Substitutions in an antibody Fv against a helix-turn-helix protein from Gracegardnervirinae

The surface covered by this binder was a compact, arginine-rich patch on a helix-turn-helix DNA binding domain protein from Gracegardnervirinae, made of parts of helices and the loops between them. It mixed several positive side chains with a few small polar residues, two isoleucines and a tyrosine, so it offered a binder both charge and some greasy surface. The binder was an antibody Fv, with its heavy variable domain called HC here and its light variable domain LC. No laboratory measurements stand behind this page: the structures and the binding outcomes alike were computed.

Target sequence: MDTIEQILELRDKRRPPVADELQEIDDEIAKLVRKALEVDGYSAIELARRLGITRSRVYQLRDRAR

Starting Fv, HC then LC: VH: QVQLQESGPGLVKPSETLSLTCTVSGGSVSSDGSNWGWIRQPPGKGLEWIGSIEHTGHTHYNPSLKSRVTISVDTSKNQFSLKMNSMTAADTAVYYCARQGDPDDDSDSRFSSEYFEYWGQGTLVTVSS VL: QSALTQPPSVSGAPGQRVAISCTGSSANIGGGYYVHWYQQLPRTAPKLLIYGNSKRPSGVPDRFSGSQSGTSASLVITGLQPEDEADYFCQSYDSSLSEEVFGTGTKVTVL

Predicted starting complex, target first:
């Protein structure tokens, strides 16, 4: 399963009643976005379009990862 | 402030290749997250996006022009360039370079649409025998 | 046929309100893609006026406002001034064309 598919699966699993699980999912999404850009070599514009978000949001997620 | 300036020939013969260069000052063509575009406007008419290049070298082209367009970057000169093959009279236009941006948004419900934040002054290219 | 359609012209007296429509489709504005607006004074490059449907860049007066609803967007100019006489273009992304698209343009005349 490619990196974008992994991100989409985690977004589908988000459940508001459990804050700790939500934080862990959000942290993993940020790491996968960073991997998609920096290791897998995706275009930020193309990634934004496939994820249904803005390019600015893609960079926000990248920079959130530690 | 980022400033942009187009340079290149103002007259091109039919079937020849247009070559334009955009010199960037007040910022780096390779700055993180940057995206650089070309737009044209036939005299007295509307605007048409030609394509863009991201700081990473990824290019995006208007599909109607893609077969004859190449956009590239020269980081050592802080420039990006447009080449367009097989020019015709229909390609006569003012050509602009621009820095592209995208709205800052933490929502997961909006799709990317690039805006053109800073524009060069434009250069008229006439295609005539 | 253009992906984003604008009226060819609108006019108003100084101090009045004018509105410019930008009519798109489900492939662009209606698909959730942001709308941006540009002002083009005679013989000059376009200037970004509104981005992200409704945000103003620094230096753009608050008498310029933008909004989006459904498949359309609107630019409103209140307190119309002589220097607002220009061409105005909307712009968005069109997913069916896979390109950034500009509206047909609207000439604003100040009477």
């Amino acid at each position: 399963m490619d990196t974008i598919e992994q991100i989409l699966e985690l977004r589908d699993k988000r459940r508001p009643p459990v804050a700790d699980e939500l934080q862990e999912i959000d942290d993993e999404i940020a790491k996968l976005v960073r991997k998609a850009l920096e290791v897998d070599g995706y275009s930020a514009i193309e990634l934004a379009r496939r994820l249904g978000i803005t390019r600015s949001r893609v960079y926000q997620l990248r920079d959130r990862a530690r | 402030q980022v400033q942009l300036q187009e340079s290149g020939p103002g007259l091109v013969k039919p079937s020849e290749t247009l070559s334009l260069t955009c010199t960037v000052s007040g910022g780096s063509v390779s700055s993180d997250g940057s995206n650089w575009g070309w737009i044209r406007q036939p005299p007295g008419k509307g605007l048409e996006w030609i394509g863009s290049i991201e700081h990473t070298g990824h290019t995006h082209y208007n599909p109607s022009l893609k077969s004859r367009v190449t956009i590239s970057v020269d980081t050592s000169k802080n420039q990006f360039s447009l080449k367009m093959n097989s020019m015709t009279a229909a390609d006569t236009a003012v050509y602009y370079c621009a820095r592209q941006g995208d709205p800052d948004d933490d929502s997961d419900s909006r799709f990317s649409s690039e805006y053109f934040e800073y524009w060069g002054q434009g250069t008229l290219v006439t295609v005539s025998s | 046929q253009s992906a984003l359609t604008q009226p060819p012209s609108v006019s108003g007296a100084p101090g009045q309100r004018v509105a410019i429509s930008c009519t798109g489709s489900s492939a662009n504005i209606g698909g959730g893609y942001y709308v941006h607006w540009y002002q083009q004074l005679p013989r000059t490059a376009p200037k970004l006026l509104i981005y992200g449907n409704s945000k103003r860049p620094s230096g753009v007066p608050d008498r310029f406002s933008g909004s989006q609803s459904g498949t359309s967007a609107s630019l409103v100019i209140t307190g119309l001034q002589p220097e607002d006489e220009a061409d105005y273009f909307c712009q968005s992304y069109d997913s069916s064309l896979s390109e950034e698209v500009f509206g047909t343009g609207t000439k604003v005349t100040v009477l």

Residues are numbered sequentially along each chain as shown, not by an antibody numbering scheme. In the starting model, HC did most of the work. Asp32 in CDR-H1 formed a salt bridge with target Arg62, while Asp108 and Glu114 in CDR-H3 did the same with target Arg57 and Arg55. In CDR-H2, Glu54, His58 and His60 gathered around target Gly41, Ser43, Ala44 and Ile45. LC added Tyr34 against target Thr54, and Tyr93 and Glu100 at target Arg49. Each mutant below was compared with the template, meaning the best design up to that point.

The first mutant carried the HC substitution Ser112 to Asp, in CDR-H3. Ser112 to Asp appears inconsequential for binding in the computed ranking, and the template stayed as it was. Ser112 had shared a backbone-to-backbone hydrogen bond with target Ile53 and had packed against Thr54. Asp112 kept both and added a salt bridge with target Arg49, as well as a hydrogen bond to the backbone of Arg55. An acid beside an arginine is sound chemistry, yet no gain was predicted, and the contacts do not explain why.

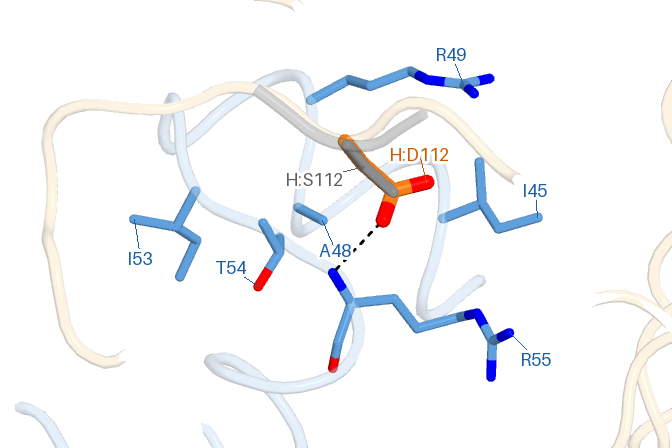
HC Ser112 to Asp, with the old side chain in gray, the new one in orange and target residues Ile45, Ala48, Arg49, Ile53, Thr54 and Arg55 in blue. Throughout, dashed lines are the polar contacts of just the one model drawn; some don't hold up in repeat predictions, and the text doesn't count them.

The next mutant carried HC Ser107 to Thr, also in CDR-H3. There is reason to expect that this substitution makes binding to the target neither stronger nor weaker, so the template was kept. Ser107 had no lasting contact with the target, and Thr107 only grazed target Arg57. The likely reason is that a slightly larger side chain had little to act on at the edge of the interface.

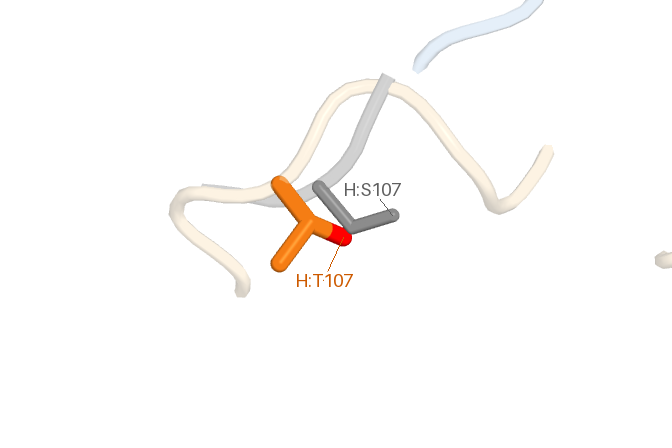
HC Ser107 to Thr, with no target residue close enough to be drawn.

HC Asn35, in CDR-H1, was then changed to Leu. Against the target, Asn35 to Leu makes for a better binder, as predicted, and the mutant became the new template. Asn35 had rested against target Arg55. Leu35 kept that contact and also reached target Ile45, while the neighboring HC Ser112 picked up a hydrogen bond to the backbone of Arg55. The gain probably owes something to pairing a greasy side chain with an isoleucine, where a polar one had been.

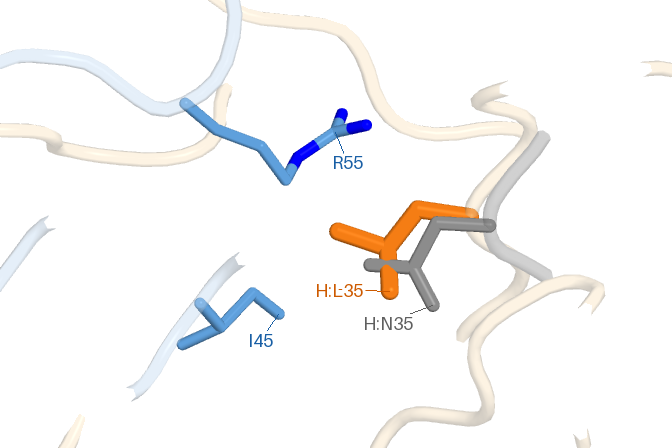
HC Asn35 to Leu, with target residues Ile45 and Arg55.

On the Leu35 template, HC Ser109 in CDR-H3 was changed to Glu. Ser109 to Glu appears inconsequential for binding in the computed comparison, and Ser109 was retained. Neither residue held a steady contact with the target. Adding a negative charge may sound attractive against an arginine-rich surface, but here the charge seems to have had no partner.

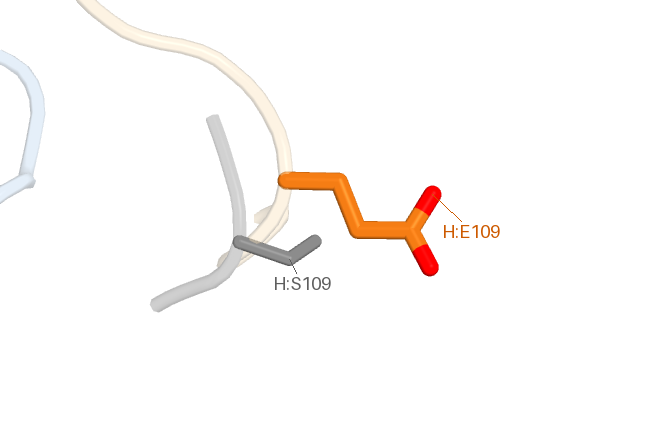
HC Ser109 to Glu, with no target residue close enough to be drawn.

HC His58, in CDR-H2, was replaced by Asn. There is reason to expect that His58 to Asn makes binding to the target weaker, and the template kept its histidine. The His58 side chain had formed a hydrogen bond to the backbone of target Gly41 while packing against Ser43. Asn58 still lay against Ser43 but lost the bond to Gly41. Asn is polar too, but smaller, which may be why it failed to keep both contacts.

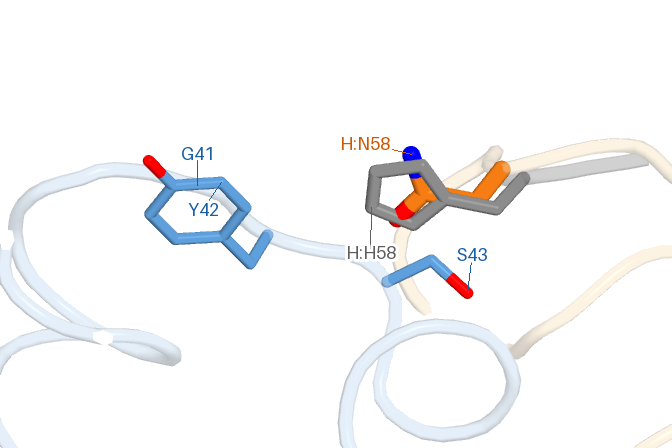
HC His58 to Asn, with target residues Gly41, Tyr42 and Ser43.

HC Gly33, in CDR-H1, was changed to Arg. Against the target, Gly33 to Arg makes for a better binder in the prediction, and the template now carried Arg33 alongside Leu35. Gly33 had offered only a backbone hydrogen bond to target Arg55. Arg33 preserved it, and its new side chain packed against target Tyr59 and formed a salt bridge with Asp63. It also sat near the like charge of target Arg62, an apparent cost that the other contacts seem to have outweighed.

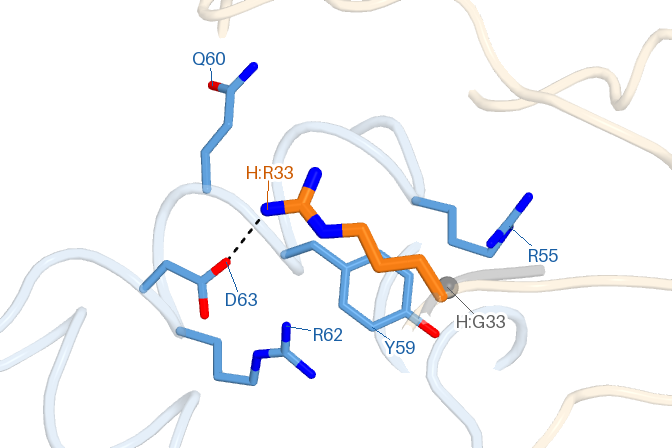
HC Gly33 to Arg, with target residues Arg55, Tyr59, Gln60, Arg62 and Asp63.

Position 112 of HC was revisited on this template, with Ser112 to Asn. The substitution appears inconsequential for binding by the computed ranking, and Ser112 stayed. In the template, the Ser112 side chain formed a hydrogen bond to the backbone of target Arg55. Asn112 did the same, and packed against target Ala48, Thr54 and Arg55 as well. The extra contacts came with no predicted benefit, and the model does not show why.

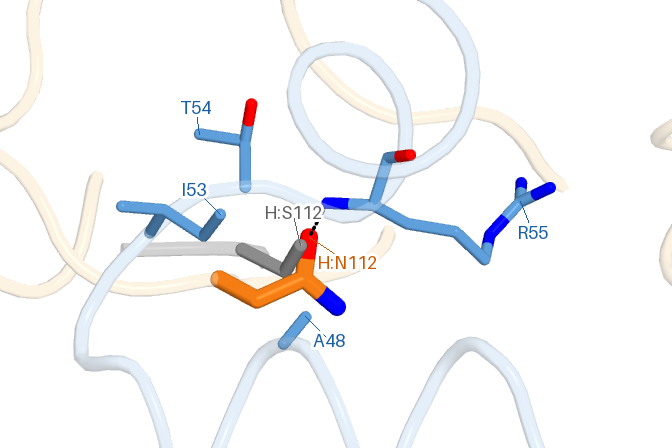
HC Ser112 to Asn, with target residues Ala48, Ile53, Thr54 and Arg55.

The following mutant took HC Arg33 to Phe. There is reason to expect that this makes binding to the target much weaker, so the template kept Arg33. Phe33 still had the backbone hydrogen bond to target Arg55 and still packed against Tyr59, but the salt bridge with Asp63 was gone. An uncharged aromatic ring cannot replace that ionic contact. Its loss is the likeliest reason for the large drop, even though the like-charge contact with Arg62 had gone too.

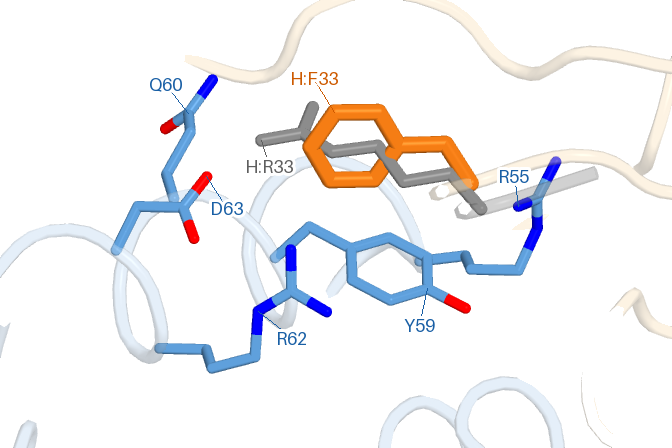
HC Arg33 to Phe, with target residues Arg55, Tyr59, Gln60, Arg62 and Asp63.

HC Ser112 was then changed to Gly. Against the target, Ser112 to Gly makes for an unchanged binder as modelled, and Ser112 remained in the template. Gly112 has no side chain to form the hydrogen bond that Ser112 had made to the backbone of Arg55, and it only brushed target Ile53 and Thr54. That this cost nothing in the prediction suggests that the serine side chain contributed little by itself.

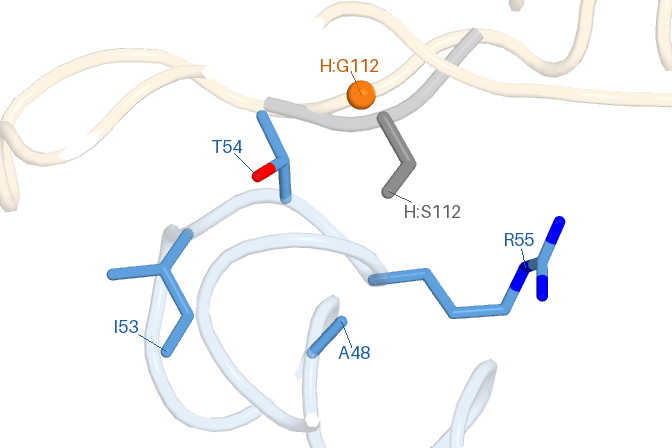
HC Ser112 to Gly, with target residues Ala48, Ile53, Thr54 and Arg55.

HC Arg33 was next changed to Lys. Arg33 to Lys appears inconsequential for binding in the computed ranking, and the arginine was kept. Lys33 reproduced every contact of Arg33: the backbone hydrogen bond to target Arg55, the packing against Tyr59, the salt bridge with Asp63 and the nearby like charge of Arg62. LC Tyr34 lost its contact with target Thr54, with no visible penalty. Positive charge was probably what mattered here, more than the choice between these two basic residues.

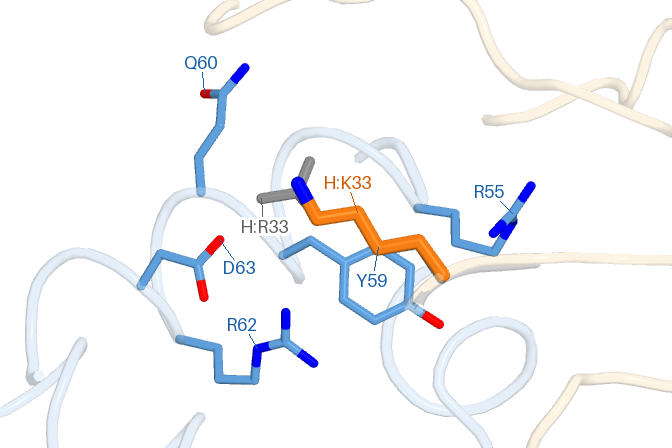
HC Arg33 to Lys, with target residues Arg55, Tyr59, Gln60, Arg62 and Asp63.

At the same position, another mutant carried HC Arg33 to Asn. There is reason to expect that Arg33 to Asn makes binding to the target weaker, and the template was unchanged. Asn33 kept the backbone hydrogen bond to Arg55 and the packing against Tyr59, and it gained a hydrogen bond to target Arg62. It lost the salt bridge with Asp63, however, and a neutral polar group seems to have been a poor substitute for the positive charge.

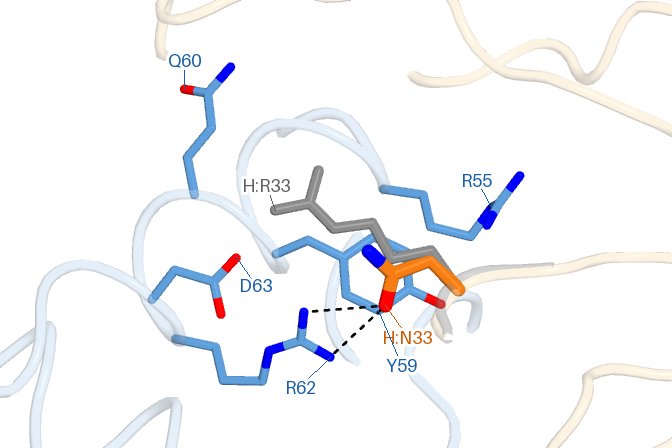
HC Arg33 to Asn, with target residues Arg55, Tyr59, Gln60, Arg62 and Asp63.

Two neighboring CDR-H3 substitutions were then made together, HC Phe111 to Pro and HC Ser112 to Asn. Against the target, the pair makes for a better binder, according to the prediction, and both were carried into the template. Pro111 packed against target Gly52, as Phe111 had. Asn112 packed against Ala48, Thr54 and Arg55, kept the hydrogen bond to the backbone of Arg55, and shared a backbone-to-backbone bond with Ile53. Elsewhere, HC Asp102 lost a hydrogen bond to the backbone of Arg55, and LC Tyr34 lost its packing on Thr54. Asn112 alone had been neutral on this same template, so the gain seems to need Pro111. Whether Pro111 would suffice without Asn112 was not tested.

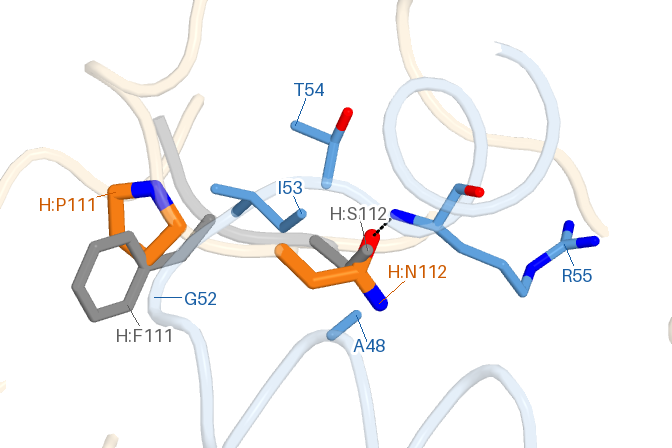
HC Phe111 to Pro and HC Ser112 to Asn, with target residues Ala48, Gly52, Ile53, Thr54 and Arg55.

Another double mutant combined HC Gln100 to Glu, in CDR-H3, with LC Tyr93 to Val, in CDR-L3. Together the substitutions appear strongly detrimental to binding in the computed ranking, and neither was kept. In the template, Gln100 had only skimmed target Arg55, whereas LC Tyr93 had packed against target Arg49 and formed a hydrogen bond with it. Val cannot form that side-chain bond, which may be part of the problem. But the model placed neither new residue reliably, and the two were never separated, so the blame cannot be assigned.

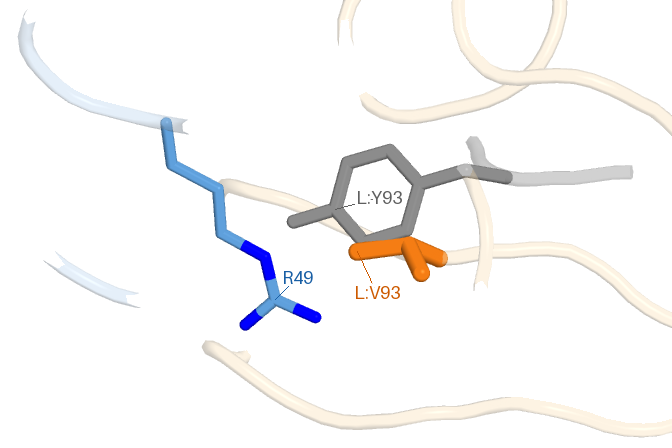
LC Tyr93 to Val, with target residue Arg49.

HC Glu54, in CDR-H2, was changed to Asp. There is reason to expect that Glu54 to Asp makes binding to the target weaker, and the template kept Glu54. Glu54 had formed hydrogen bonds to target Ser43 and to the backbone of Ala44, and had packed against Ser43 and Ile45. Asp54 did little more than touch Ser43. The charge was the same but the side chain was shorter, so lost reach is the probable reason.

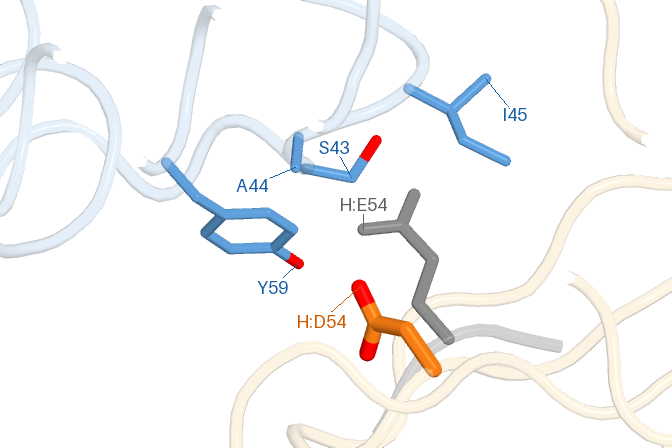
HC Glu54 to Asp, with target residues Ser43, Ala44, Ile45 and Tyr59.

HC Ser107 was also changed to Asp. Against the target, Ser107 to Asp makes for an unchanged binder in the prediction, so Ser107 stayed. Ser107 had only a passing contact with target Arg57, and Asp107 had no steady one, although the adjacent HC Asp108 now packed against Arg57. As Asp108 already formed a salt bridge with that arginine in the starting model, a second acid nearby may have been redundant.

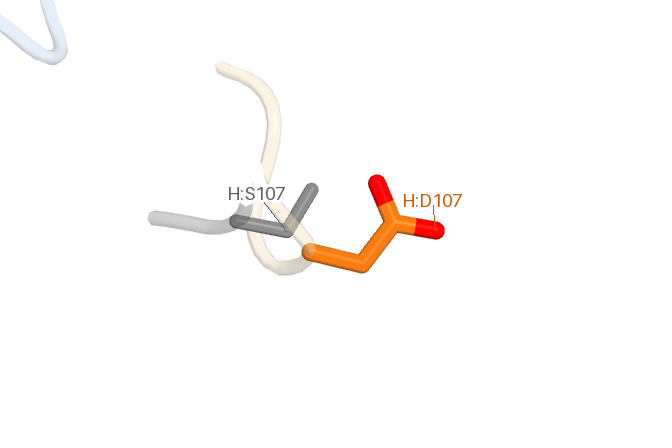
HC Ser107 to Asp, with no target residue close enough to be drawn.

The best design overall was therefore the template that came out of the Pro111 and Asn112 pair. It differed from the starting Fv by four HC substitutions: Gly33 to Arg, Asn35 to Leu, Phe111 to Pro and Ser112 to Asn. It was predicted to bind far better than the start, though its modelled interface deserves only moderate confidence.

Final Fv, HC then LC: VH: QVQLQESGPGLVKPSETLSLTCTVSGGSVSSDRSLWGWIRQPPGKGLEWIGSIEHTGHTHYNPSLKSRVTISVDTSKNQFSLKMNSMTAADTAVYYCARQGDPDDDSDSRPNSEYFEYWGQGTLVTVSS VL: QSALTQPPSVSGAPGQRVAISCTGSSANIGGGYYVHWYQQLPRTAPKLLIYGNSKRPSGVPDRFSGSQSGTSASLVITGLQPEDEADYFCQSYDSSLSEEVFGTGTKVTVL

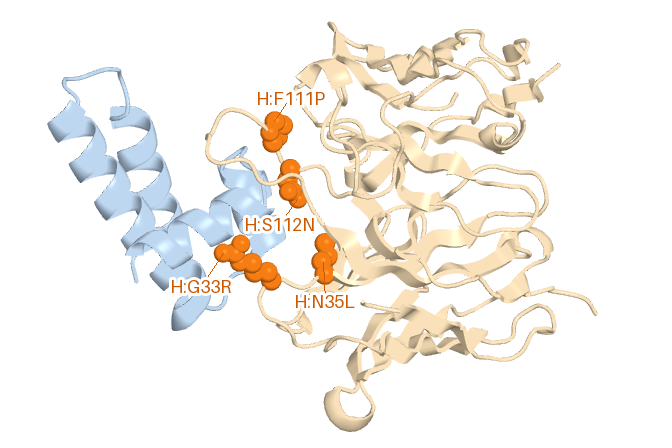
The whole final complex, with the target in pale blue, the binder in pale orange and the side chains that differ from the start as orange spheres.

For this target, the predictions favored a binder led by HC, with each side chain matched to its local neighbor. At HC position 33 they favored a positive charge, Arg or Lys, able to pair with target Asp63. Gly, Asn and Phe all ranked lower, and Phe was much the worst. At position 35, Leu was preferred to Asn, in keeping with a greasy contact on target Ile45. CDR-H2 wanted side chains that reach: Glu at position 54 and His at position 58, since the smaller Asp and Asn lost hydrogen bonds and ranked lower.

In CDR-H3, Pro111 with Asn112 was favored as a pair. Position 112 by itself tolerated Ser, Asp, Asn and Gly without a clear change, so extra contacts there were no guarantee of stronger predicted binding. Positions 107 and 109 were similarly indifferent to the changes tried, which makes them poor places to look for gains. Acids at HC 32, 102, 108 and 114 paired with target arginines in the final model and look worth keeping, though none was varied. LC Tyr93 also looks worth keeping for its contacts with target Arg49, but that advice is tentative, because it was changed only together with HC Gln100.

The main things to avoid, on these predictions, were removing the positive charge at HC 33, shortening Glu54, and adding charge where no target residue was in reach to answer it.